# Nanobody edits against a Pseudomonas helix-turn-helix protein

Target sequence: MDVKQAFGIALRNARKRQKLTQEDFSIVSSRTYLSCLERGTKAVSLEKVVELTERLGIHPLALIVETFLVIDPGLDLEQLVDSVKSEMKKPS

Starting nanobody (numbered sequentially along the chain): QVQLQESGGGLVQAGGSLRLSCAASGSILEIYYYTWYRQAPGKQREWVATMTDNGIAAYASSVEGRFTLSRDNAKNTVYLQMNSLKPEDTAVYYCNLRSLTDPYWGQGTQVTVSS

All structures and binding effects here are computed, and however reasonable they look, none has been measured.

## Design 1: I56F and L100I

The nanobody's I56, in CDR2, rests against target R12, and its L100, in CDR3, against target E66. With I56F and L100I, the modelled interface improves.

Both new side chains keep the same partners, while binder Y33 gains contact with target I9 and binder W47 with target Q5. The benefit may come from a closer overall fit, though neither edit can be credited alone. This becomes the baseline.

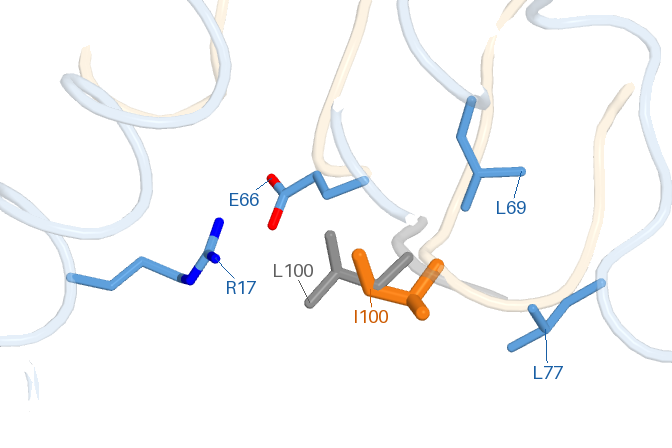
L100I near target R17, E66, L69 and L77, with the old side chain gray, the new one orange and target residues blue. Each close-up shows one of several predicted models, with close polar atoms joined by dashes; some don't hold up in repeat predictions, and the text doesn't count them.

## Design 2: Y32L, I100L and T101A

In CDR1, Y32 leans on target R17. In CDR3, I100 touches target E66, and T101 makes a backbone-to-backbone hydrogen bond with target L77. Computed binding goes down with Y32L, I100L and T101A.

No reliable bound structure emerges, so the cause is unclear. Alanine can still make a backbone bond, but threonine's branched side chain may help keep the loop in shape. The baseline stays.

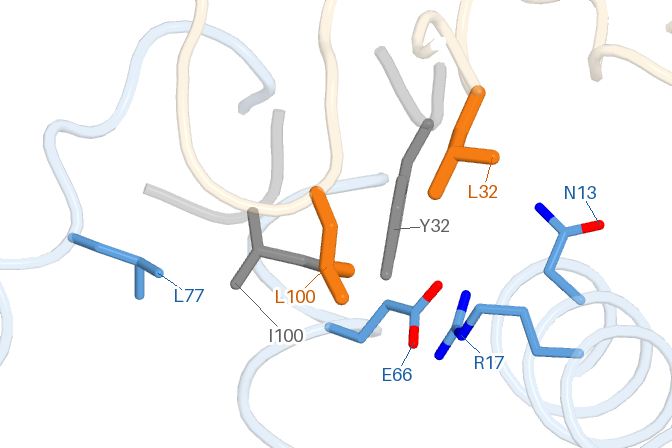
I100L and Y32L with target N13, R17, E66 and L77.

## Design 3: Y32L, T52S and F56V

Y32L again replaces the tyrosine beside target R17, now alongside T52S and F56V in CDR2, where T52 touches target N13 and F56 touches R12. The modelled interface improves greatly.

S52 hydrogen-bonds to N13, V56 nestles among target I9, R12, N13 and K16, and L32 reaches E66. Smaller side chains plausibly let CDR2 settle against this helix, outweighing the loss of binder Y33's bond to N13 and I100's contact with E66. All three edits carry forward, so Y32L is tolerable in this company.

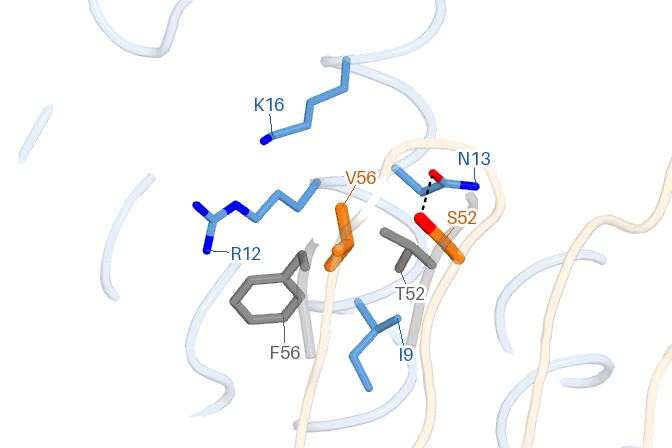
F56V and T52S with target I9, R12, N13 and K16.

## Design 4: Y59N, D102R and P103S

The binder's Y59 only grazes target Q5, D102 sits near the like-charged target D76, and P103 lies against target G74. Together, Y59N, D102R and P103S are expected to enhance affinity.

R102 forms salt bridges with target D76 and E78, and S103 hydrogen-bonds to the P73 backbone, while N59 remains peripheral. Binder R98 adds a bond to the target's D72 backbone and Y33 regains its bond to N13, although L32, N96 and R98 lose some packing. Turning repulsion into attraction is a likely contributor, but it is not tested alone. This is the new baseline.

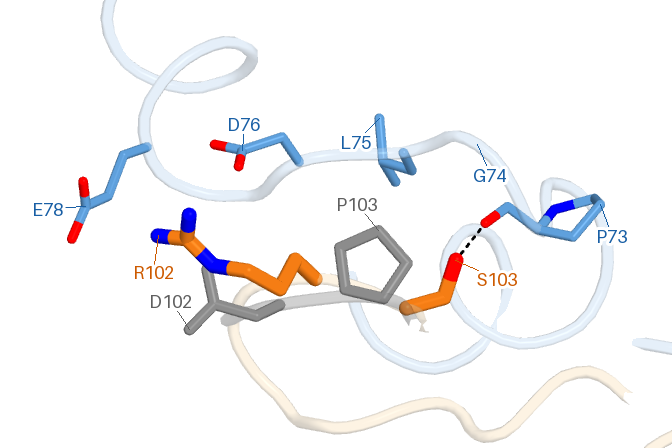
P103S and D102R with target P73, G74, L75, D76 and E78.

## Design 5: L32D, Y33M and V56Q

Binder L32 now has only glancing contacts, and V56 fills its site on the N13 helix. Y33 lies against target I9, N13, E66 and V70, hydrogen-bonding to N13 and E66. After L32D, Y33M and V56Q, computed binding drops sharply.

The complex cannot be placed with confidence. Methionine lacks tyrosine's ring and hydroxyl, glutamine may be too long for the valine site, and aspartate could repel E66. The baseline is kept.

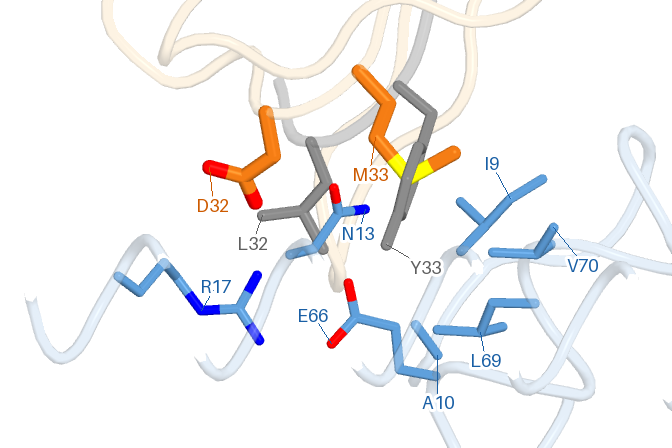
Y33M and L32D with target I9, N13, R17, E66 and V70.

## Design 6: S52D and T101I

The binder's S52 hydrogen-bonds to target N13, while T101 pairs with the L77 backbone and touches E78. S52D with T101I is expected to reduce affinity severely.

There is no dependable structure to inspect. Aspartate may fit poorly in the close quarters around N13, and isoleucine puts a larger, nonpolar group beside an acidic loop. Neither edit is retained.

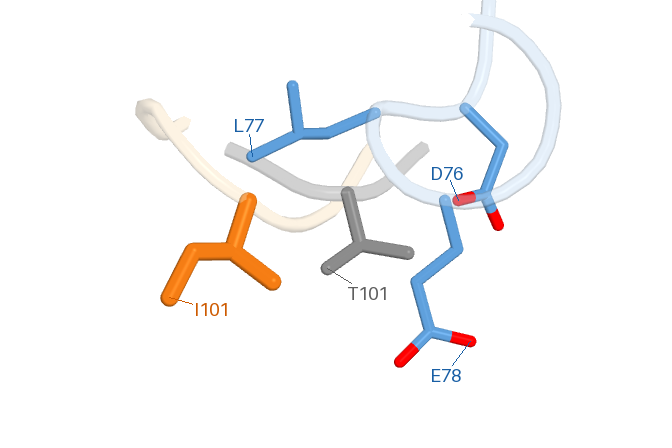
T101I with target D76, L77 and E78.

## Design 7: Y33W, D53R and S103V

Binder Y33 and D53 both hydrogen-bond to target N13, and S103 bonds to the P73 backbone. With Y33W, D53R and S103V, the modelled interface deteriorates badly.

The binding mode becomes uncertain. Tryptophan may be too bulky, arginine brings positive charge toward a helix already carrying R12, K16 and R17, and valine has no hydroxyl to offer. The baseline holds.

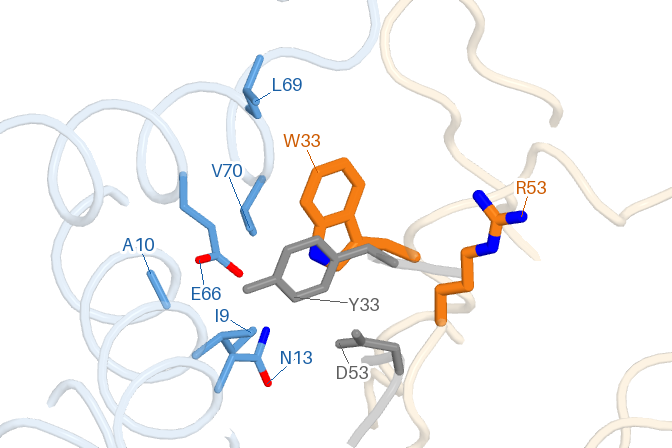
Y33W and D53R with target I9, N13, E66, L69 and V70.

## Design 8: N54S and R98F

N54 of the binder bonds to target N13 and touches K16. R98 lies along target L69 and hydrogen-bonds to the backbone of D72, P73 and L75. Computed binding falls steeply with N54S and R98F.

No convincing complex is predicted. Arginine is well suited to donating bonds to backbone carbonyls where a helix ends, which a phenyl ring cannot do. Serine may also fall short of N13. Both edits are dropped.

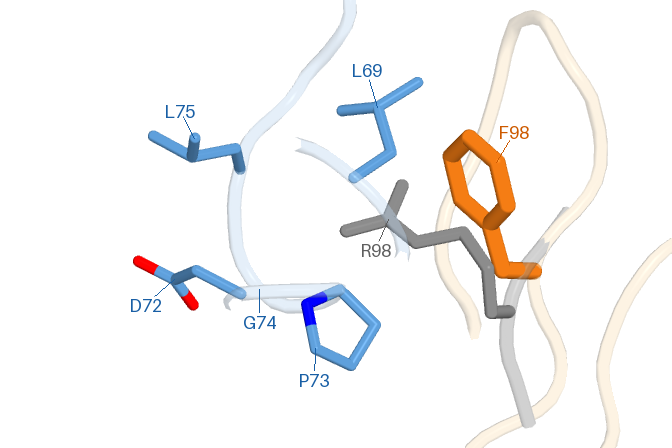
R98F with target L69, D72, P73, G74 and L75.

## Design 9: N54V, R98Y and I100T

N54V and R98Y change the same partners of target N13 and the P73 loop, while I100T replaces a residue that now just brushes target L69 and L77. The expected result is a large reduction in affinity.

Again the placement is unreliable. Valine's side chain cannot hydrogen-bond, and tyrosine's hydroxyl is probably a poor substitute for arginine's spread of donors. The baseline is unchanged.

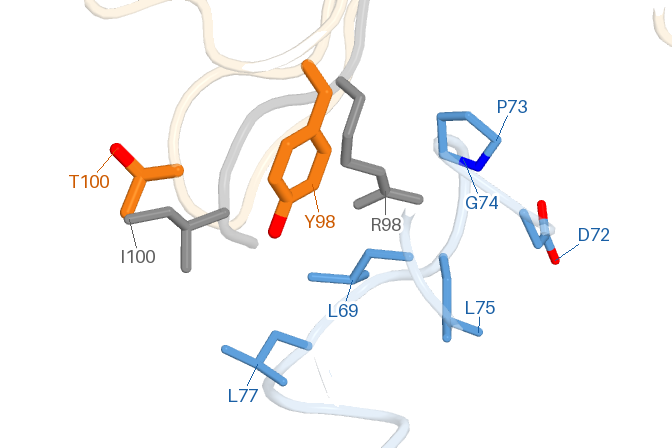
R98Y and I100T with target L69, D72, P73, L75 and L77.

## Design 10: L32I, Y33F and A58L

The binder's L32 is marginal, Y33 links target N13 and E66, and A58 in CDR2 touches target I9. Under L32I, Y33F and A58L, the modelled interface deteriorates markedly.

F33 still meets I9, E66 and V70 but loses both hydrogen bonds. L58 reaches Q5 as well as I9, and I32 stays marginal. Binder D53 also loses its bond to N13, N54 its contact with K16, and T101 its contact with E78. The missing hydroxyl probably matters, and leucine may nudge CDR2 outward. The baseline stands.

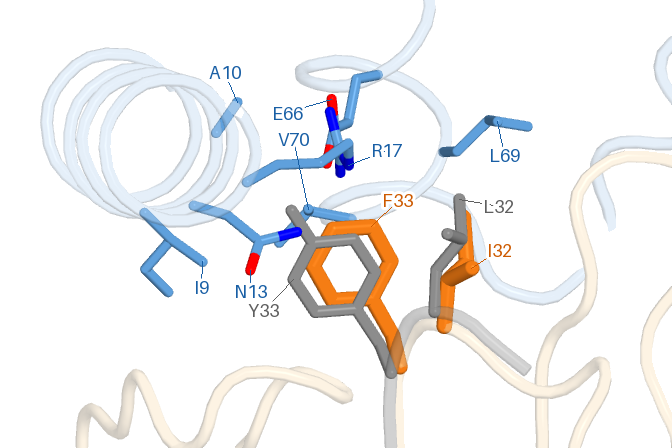
Y33F and L32I with target I9, N13, E66, L69 and V70.

## Design 11: Y33N, A58I and S103R

Binder Y33 and A58 both contact target I9, and S103 bonds to the P73 backbone. Y33N, A58I and S103R send computed binding far down.

No trustworthy arrangement is found. Asparagine is polar but probably too short to span tyrosine's site, and the other two edits add bulk where small residues sat. None carries forward.

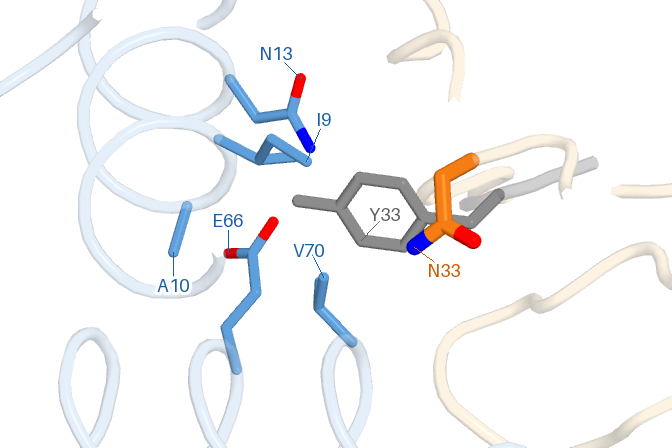
Y33N with target I9, A10, N13, E66 and V70.

## Design 12: Y33K, I100V and T101D

Here the binder edits are Y33K, next to target E66, I100V, at a light contact with L69 and L77, and T101D, next to E78. They are expected to reduce affinity greatly.

The prediction gives no clear docking. Lysine could in principle pair with E66, but it lacks a flat ring to cover I9 and V70. Aspartate may be repelled by target D76 and E78. The baseline remains.

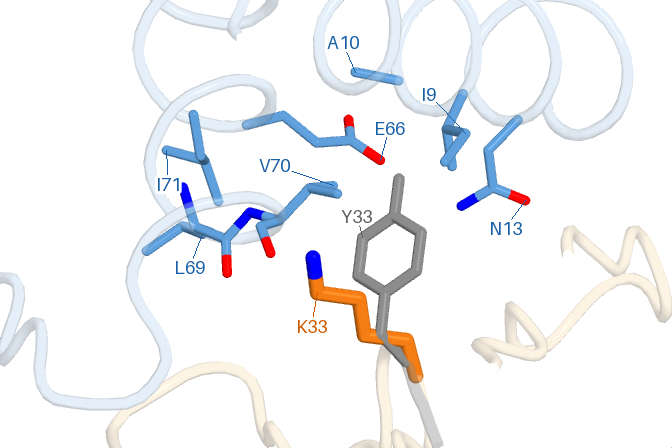
Y33K, laid onto the baseline's pose, with target I9, N13, E66 and V70.

## Design 13: N96K and T101V

In CDR3, N96 skims target P73, and T101 contacts L77 and E78. With N96K and T101V, the modelled interface deteriorates substantially.

K96 touches P73 and bonds to the D72 backbone, while V101 keeps the L77 backbone bond but loses E78. Meanwhile binder R98 loses its bonds to D72 and P73, and S103 its bond to P73. Lysine seems to compete with R98, so a new contact may cost established ones. The edits are discarded.

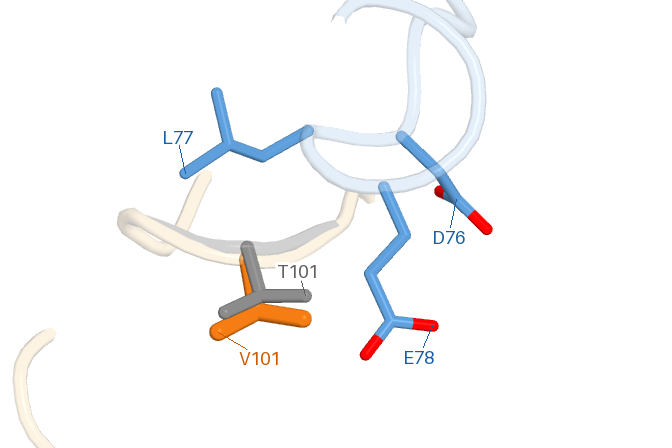
T101V with target D76, L77 and E78.

## Design 14: Y33S and A58T

Y33S shrinks the binder residue spanning target I9, N13, E66 and V70, and A58T enlarges the one touching I9. Computed binding goes down heavily.

S33 only grazes V70, and T58 contacts Q5 instead of I9. Binder L32 gains contacts with N13, E66 and L69, but S52 and D53 lose their bonds to N13. This suggests the ring also helps position CDR2. The baseline is retained.

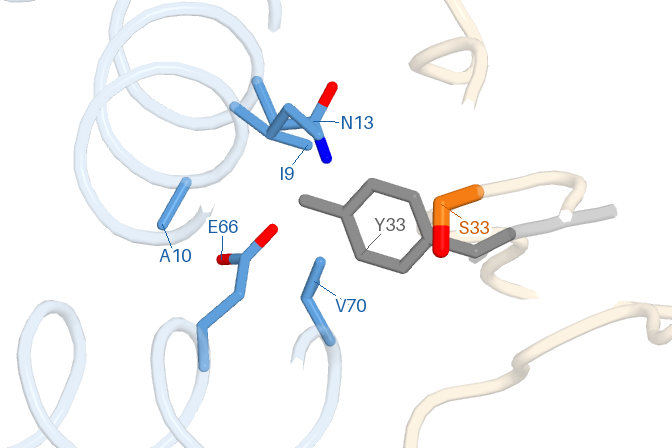
Y33S with target I9, A10, N13, E66 and V70.

## Design 15: Y33F, A58G and S103G

Y33F removes the binder hydroxyl near target N13 and E66, A58G the methyl against I9, and S103G the side chain beside P73. A large loss of affinity is expected.

F33 again keeps most of its packing without the hydrogen bonds, and both glycines make only faint contact. Binder W47 leaves target Q5, though N96 regains P73. Both Y33F designs point to the hydroxyl's value, but neither isolates it. The baseline does not change.

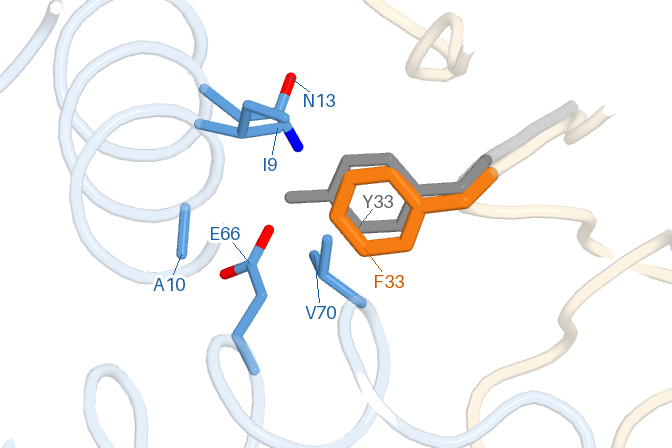
Y33F with target I9, A10, N13, E66 and V70.

## Design 16: V56T, N96Y and I100R

Binder V56 sits among target I9, R12, N13 and K16, while N96 and I100 lightly touch P73 and L69/L77, respectively. The modelled interface deteriorates severely with V56T, N96Y and I100R.

Without a credible structure, the cause is open. Threonine matches valine's shape but adds polarity beside I9, and the larger CDR3 residues may crowd R98. These edits are set aside.

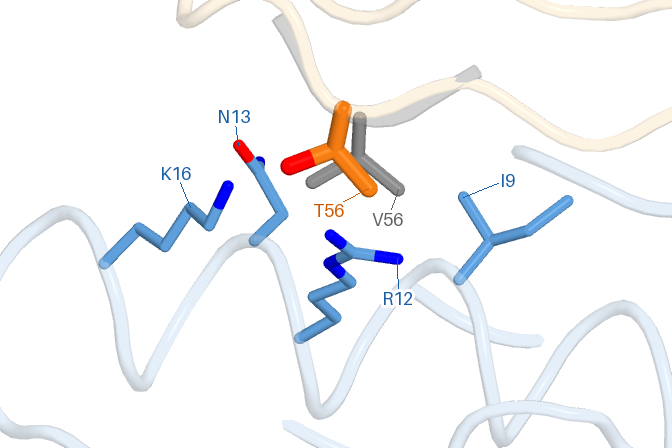
V56T with target I9, R12, N13 and K16.

## Design 17: Y33S, N59H and R98N

Y33S and R98N shorten the binder residues bonded to target N13/E66 and the D72–L75 backbone, and N59H alters a slight contact with Q5. Computed binding plunges.

The complex is again unresolved. Serine and asparagine can hydrogen-bond, but probably lack the reach these sites require. The baseline stays in place.

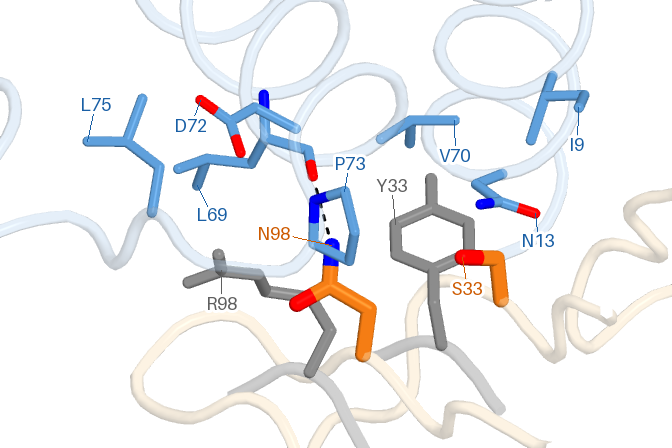
R98N and Y33S with target I9, N13, V70, D72, P73 and L75.

## What the predictions favor

Design 4 is the best overall, with a confidently modelled interface and computed binding far above the start. It carries Y32L, T52S, I56V, Y59N, L100I, D102R and P103S.

Final sequence: QVQLQESGGGLVQAGGSLRLSCAASGSILEILYYTWYRQAPGKQREWVATMSDNGVAANASSVEGRFTLSRDNAKNTVYLQMNSLKPEDTAVYYCNLRSITRSYWGQGTQVTVSS

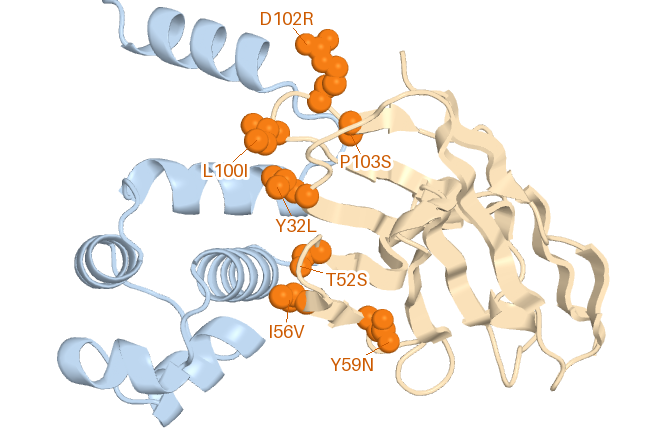
The final complex, with the target pale blue, the binder pale orange and side chains that differ from the start as orange spheres.

On the target's helices, the predictions favor tyrosine at binder position 33, with a ring to cover I9 and V70 and hydrogen bonds to N13 and E66. Compact polar residues, S52, D53 and N54, surround target N13, while small nonpolar V56 and A58 meet I9.

Along the target's D72–E78 stretch, they favor R98 and S103 for bonding to the backbone, T101 against L77, and a positive residue at 102 facing D76 and E78. Framework residues complete the interface, with Y37 and W105 against target P73 and W47 against M1 and Q5.

The models argue against replacing Y33 or R98, adding bulk at 52, 58 or 96, and placing acidic residues at 101 or 102. Because every design combines edits, these position-by-position preferences remain inferences.